Side-chain recognition of a multi-ubiquitin domain-containing protein by an antibody Fv

A surface made of β-strands and loops offers a binder an awkward mixture of chemistry. The site on this multi-ubiquitin domain-containing protein from Pseudomonadota set acidic and basic side chains among small hydrophobic ones, so an antibody had to cover nonpolar atoms without stranding the charges beside them. All structures and outcomes here came from computational prediction, and real binding may differ.

The target sequence was: MTNAAQHATKIVLNLDEIEVHQEKLTYAQLVHLAYPQDPPADTSDFIYTITITYPDGESLSLARGDKPVPVKEGMVCHVRKTGRS

The starting Fv was: VH: EVQLQESGPSLVKPSQTLSLTCSVTGDSVDESLWSWIRKFPGNKLEYMGYIIKSGTAYYHPSLKSRISITRDTSKNQYYLQLNSVTTEDTATYYCARIALPYWGQGTSVTVSS VL: DIVLTQSPATLSVTPGDSVSLSCRASQSIDDILHWYQQKSHESPRLLIKYASERLSGIPSRFSGSGSGTDFTLSINSVETEDFGMYFCQQTFSARTTFGGGTKLEIK

Numbering runs sequentially along each chain. Antibody residues are marked HC (heavy chain) or LC (light chain), and unmarked residues belong to the target. Initially the HC faced Lys10, Glu17, Glu19, Pro55 and Glu73, while the LC faced Leu15, Thr51, His78 and Arg80. Each step altered the incumbent, the best design up to that point, and was judged against it.

The first step, HC Arg97→Asn, replaced a CDR-H3 residue that only grazed Glu17. The predicted effect was positive, and the variant became the incumbent. Asparagine touched Glu17 just as lightly, and a backbone hydrogen bond between HC Leu100 and Leu15 disappeared, so the contacts did not explain the gain.

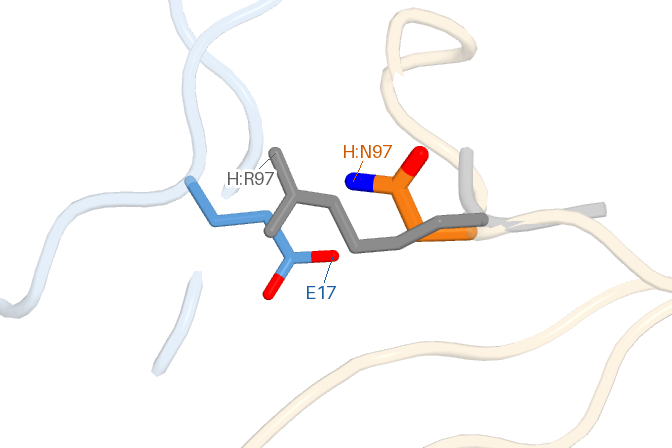
HC Arg97→Asn near Glu17, with the old side chain in gray, the new one in orange and target residues in blue. The close-ups each come from a single predicted structure, whose polar contacts are dashed; some don't hold up in repeat predictions, and the text doesn't count them.

HC Leu33→Asn altered a CDR-H1 residue that packed against Lys10 and Glu17 and hydrogen-bonded to Glu17 through its backbone. It was predicted to be neutral and was not kept. Asparagine traded the packing for a second hydrogen bond to Glu17. Elsewhere HC Tyr50 engaged Pro55, while HC Lys53 lost its salt bridge to Glu19 and two backbone bonds to Glu73 vanished. Gains and losses apparently cancelled.

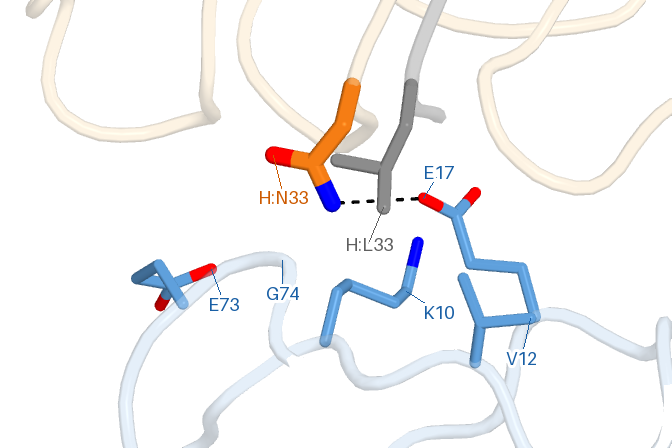
HC Leu33→Asn with Lys10, Val12, Glu17, Glu73 and Gly74.

Two CDR-H2 rings were replaced in HC Tyr50→Gln/Tyr58→Gln. The former had brushed Pro55 and Gly74, and the latter had rested on Pro55. The predicted effect was strongly negative, and the model could no longer place the antibody with confidence. Flexible amides probably could not supply the flat surface that aromatic rings offer to proline, although the pair did not reveal which loss mattered more.

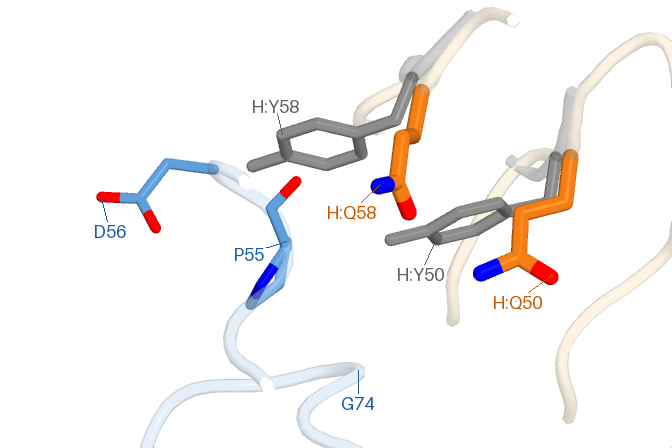
HC Tyr50→Gln/Tyr58→Gln laid onto the earlier design's pose, with Pro55, Asp56 and Gly74.

HC Tyr58→Met changed only the ring resting on Pro55, and was predicted to be deleterious. Methionine still packed there and LC Thr91 gained a hydrogen bond to His78, but HC Ser54 lost one to Glu73. Hydrophobicity alone seemed insufficient, perhaps because a rigid ring held this loop in place better than a mobile chain.

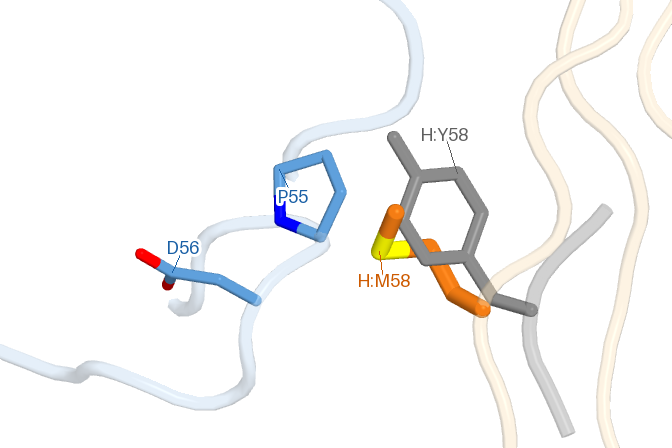
HC Tyr58→Met beside Pro55 and Asp56.

Next, HC Asn97→Arg/LC Ile32→Leu restored arginine at the edge of Glu17 and changed a CDR-L1 residue that packed on His78. Together they were predicted to be highly deleterious. Arginine made no stable target contact. Leucine reached both His78 and Arg80, but LC Tyr50 stopped packing on His78, LC Ala94 left Gly57, and HC Ser54 lost a bond to Glu73. Undoing the first step presumably explained some of the decline, leaving leucine's share uncertain.

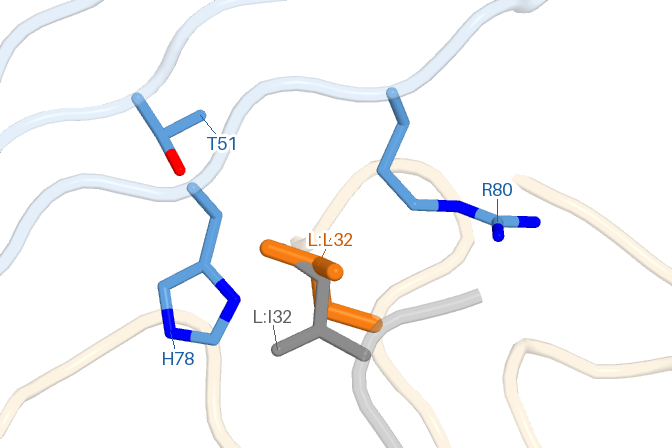
LC Ile32→Leu with Thr51, His78 and Arg80.

In CDR-H2, HC Lys53→Ser shortened a residue that formed a salt bridge with Glu19 and met Glu73 through packing and a backbone hydrogen bond. Here the predicted effect was negative. Serine added its own bond to Glu73, but the salt bridge went, along with an HC Ser54 bond to Glu73 and the packing of HC Leu33 on Lys10. A long cation probably suited the space between two glutamates better than a short hydroxyl.

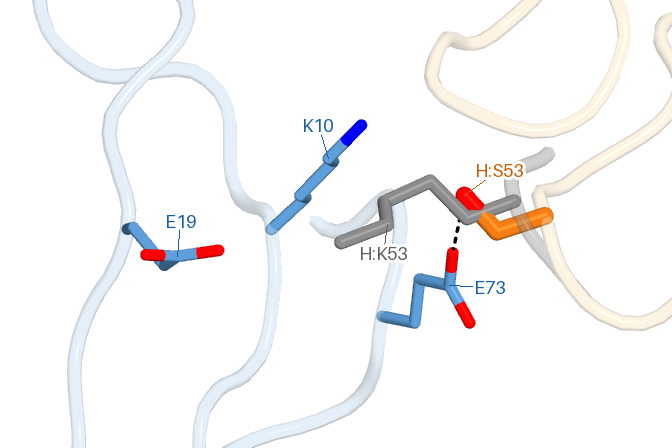
HC Lys53→Ser among Lys10, Glu19 and Glu73.

LC Glu53→Pro replaced a CDR-L2 residue that formed a salt bridge with Arg80. The substitution was predicted to be neutral, and the incumbent stood. Proline scarcely reached Arg80, while new hydrogen bonds joined HC Tyr50 to the Gly74 backbone and LC Thr91 to His78. These may have compensated, or the ion pair may have added little because LC Asp31 also paired with Arg80.

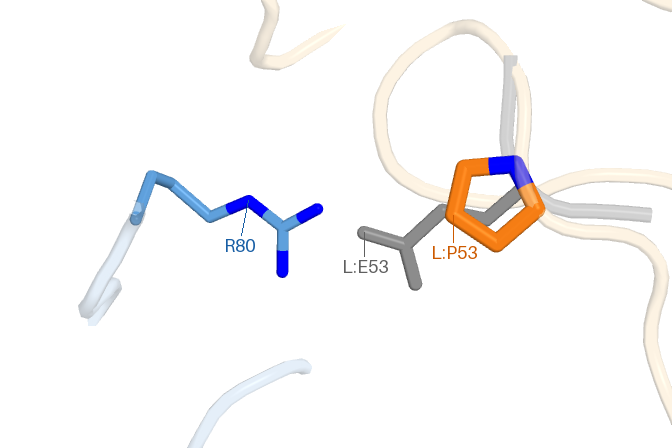
LC Glu53→Pro beside Arg80.

HC Leu33→Phe returned to the leucine lying against Lys10 and Glu17. This was predicted to be beneficial and was carried forward. Phenylalanine preserved those contacts, including the backbone bond, and extended to Ile11, Val12, Glu73 and Gly74. The ring apparently filled space that neither leucine nor asparagine could, spanning a strand and the neighboring loop.

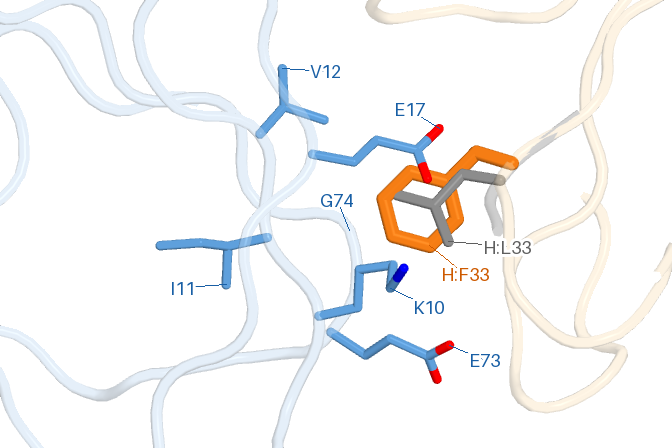
HC Leu33→Phe with Lys10, Ile11, Val12, Glu17, Glu73 and Gly74.

With HC Lys53→Pro, the lysine that paired with Glu19 and bonded to Glu73 through its backbone was changed again. The predicted effect was negative. Proline packed on Lys10 and Glu73 but offered neither a charge nor a backbone NH. HC Phe33 lost its Glu17 bond and Glu73 packing, and HC Asp27 came near the like-charged Glu17. As with serine, both the missing cation and disturbed neighbors were plausible causes.

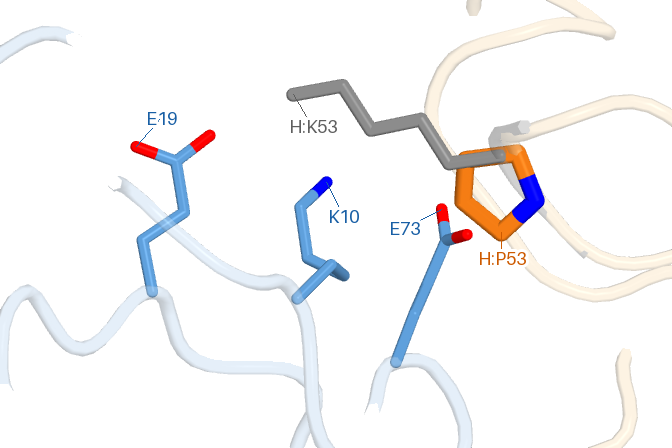
HC Lys53→Pro among Lys10, Glu19 and Glu73.

HC Ala99→Thr enlarged a CDR-H3 residue that sat against Asp16 and Glu17. The model predicted it to be deleterious. Threonine packed on Leu15 and Glu17 instead, and HC Phe33 lost touch with Ile11. A branched side chain may have been too bulky for this close approach.

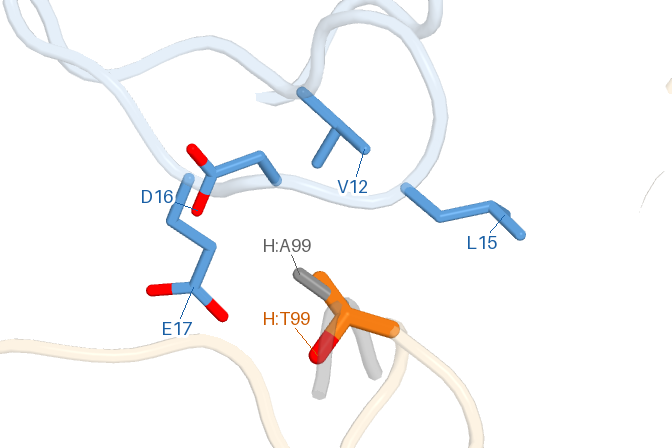
HC Ala99→Thr with Val12, Leu15, Asp16 and Glu17.

HC Phe33→Leu/LC Phe92→Leu replaced two rings, one spread from Lys10 to Gly74 and the other, in CDR-L3, by now only skimming Thr51 and Thr53. Their predicted effect was negative. HC Leu33 packed only on Lys10 and Glu17, LC Leu92 remained marginal, and LC Tyr50 gained a bond to Asn14. Reversing the earlier HC substitution could have accounted for the decline by itself.

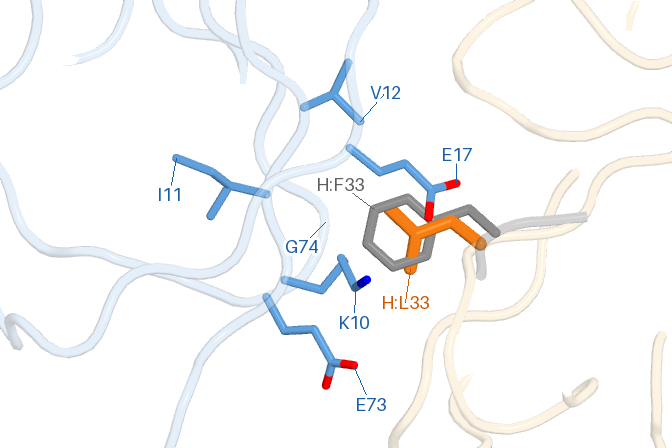
HC Phe33→Leu with Lys10, Ile11, Val12, Glu17, Glu73 and Gly74.

Also in CDR-L3, LC Thr91→Ile changed a residue whose backbone hydrogen-bonded to His78. A large negative effect was predicted. Isoleucine kept that bond and added packing on His78, so the contacts gave no clear reason. Crowding was one possibility, and another was the loss of a hydroxyl that had reached His78 in some earlier variants.

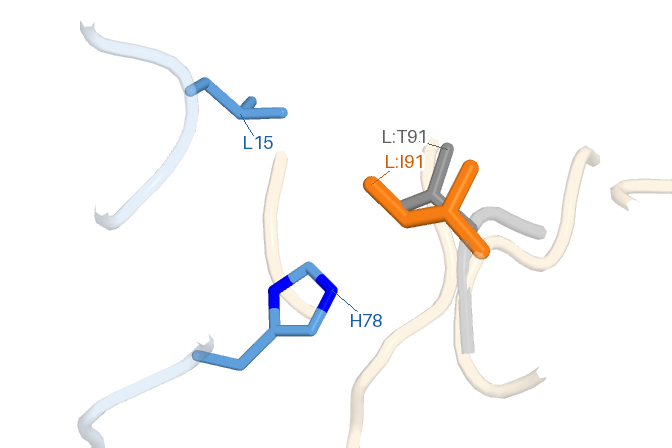
LC Thr91→Ile near Leu15 and His78.

HC Tyr58→Glu put an acid in place of the ring on Pro55. It was predicted to be strongly deleterious. Glutamate made only glancing contact with the proline, and a new backbone bond from LC Phe92 to Thr53 did not make up for it. Lost packing, perhaps compounded by repulsion from nearby Asp56, could explain why it fared worse than methionine.

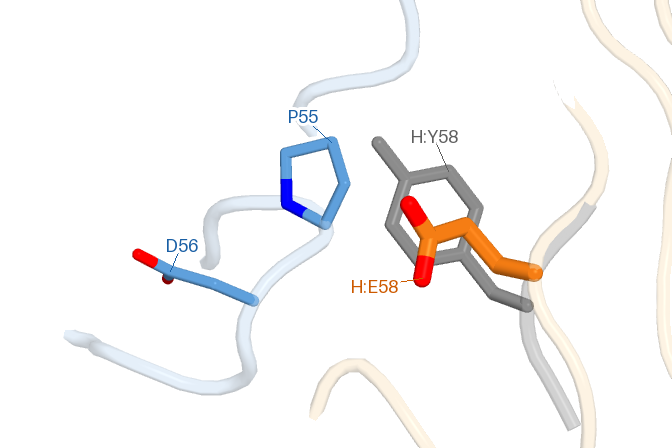
HC Tyr58→Glu beside Pro55 and Asp56.

For LC Ile32→Arg, which replaced the isoleucine packed on His78, the predicted effect was negative. Arginine retained that packing and hydrogen-bonded to Thr51, but LC His34 lost contact with Leu15. The longer side chain may have displaced its neighbors, and it brought positive charge into the vicinity of Arg80.

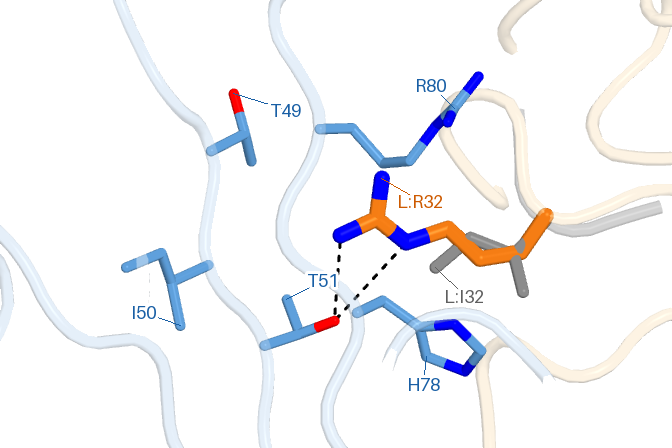
LC Ile32→Arg with Thr49, Ile50, Thr51, His78 and Arg80.

HC Ile98→Phe/LC Phe92→Lys combined a CDR-H3 position lacking any stable target contact with the ring that skimmed Thr51 and Thr53. The pair was predicted to be beneficial and became the incumbent. HC Phe98 packed on Val12 and Val76, and LC Lys92 lay against Thr51. HC Lys53 also packed on Lys10, while HC Phe33 left Ile11. Covering the two valines was a plausible source of the gain, but neither substitution was tested alone.

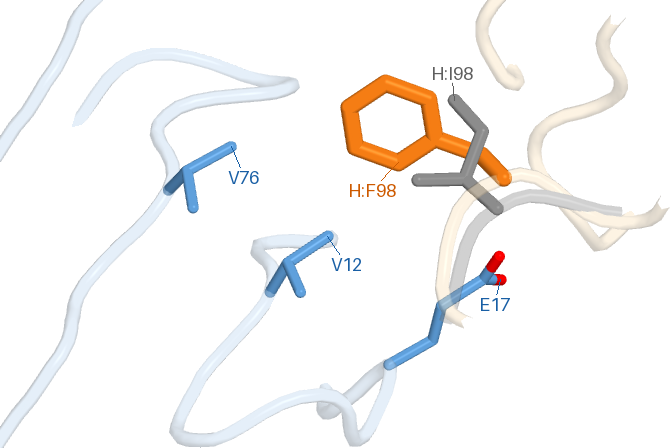
HC Ile98→Phe with Val12, Glu17 and Val76.

The best design therefore carried HC Leu33→Phe/Arg97→Asn/Ile98→Phe and LC Phe92→Lys. Its interface was confidently modelled, and its predicted improvement over the start was large.

Its sequence was: VH: EVQLQESGPSLVKPSQTLSLTCSVTGDSVDESFWSWIRKFPGNKLEYMGYIIKSGTAYYHPSLKSRISITRDTSKNQYYLQLNSVTTEDTATYYCANFALPYWGQGTSVTVSS VL: DIVLTQSPATLSVTPGDSVSLSCRASQSIDDILHWYQQKSHESPRLLIKYASERLSGIPSRFSGSGSGTDFTLSINSVETEDFGMYFCQQTKSARTTFGGGTKLEIK

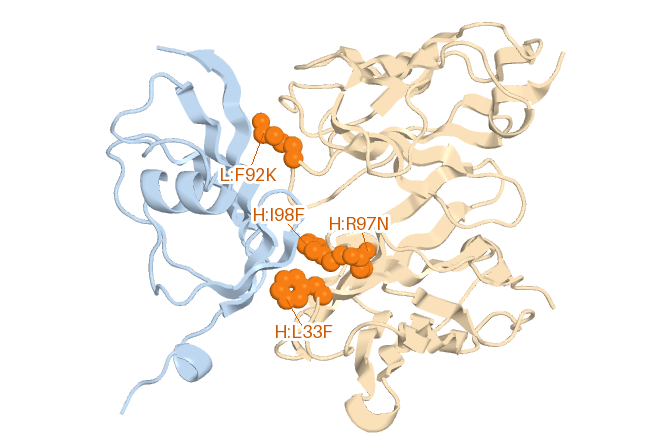
The final complex, with the target in pale blue, the binder in pale orange and side chains that differ from the start as orange spheres.

Overall, the predictions favored aromatic cover for the target's nonpolar patches: phenylalanine at HC 33 over Val12 and Gly74, tyrosine at HC 58 on Pro55 and, less certainly, phenylalanine at HC 98 on the two valines. They favored lysine at HC 53 between Glu19 and Glu73, asparagine over arginine at HC 97, and compact side chains at close approaches, namely HC Ala99 by Glu17 and LC Thr91 and LC Ile32 by His78. LC Tyr50 and LC Asp31 also carried the interface around His78 and Arg80, but were never varied.

The changes to avoid, by these predictions, were removing the ring from Pro55, especially for an acid, replacing the lysine facing Glu19, and enlarging the residues beside His78 or at HC 99. The salt bridge from LC Glu53 appeared dispensable, and an added hydrogen bond was no assurance of stronger predicted binding.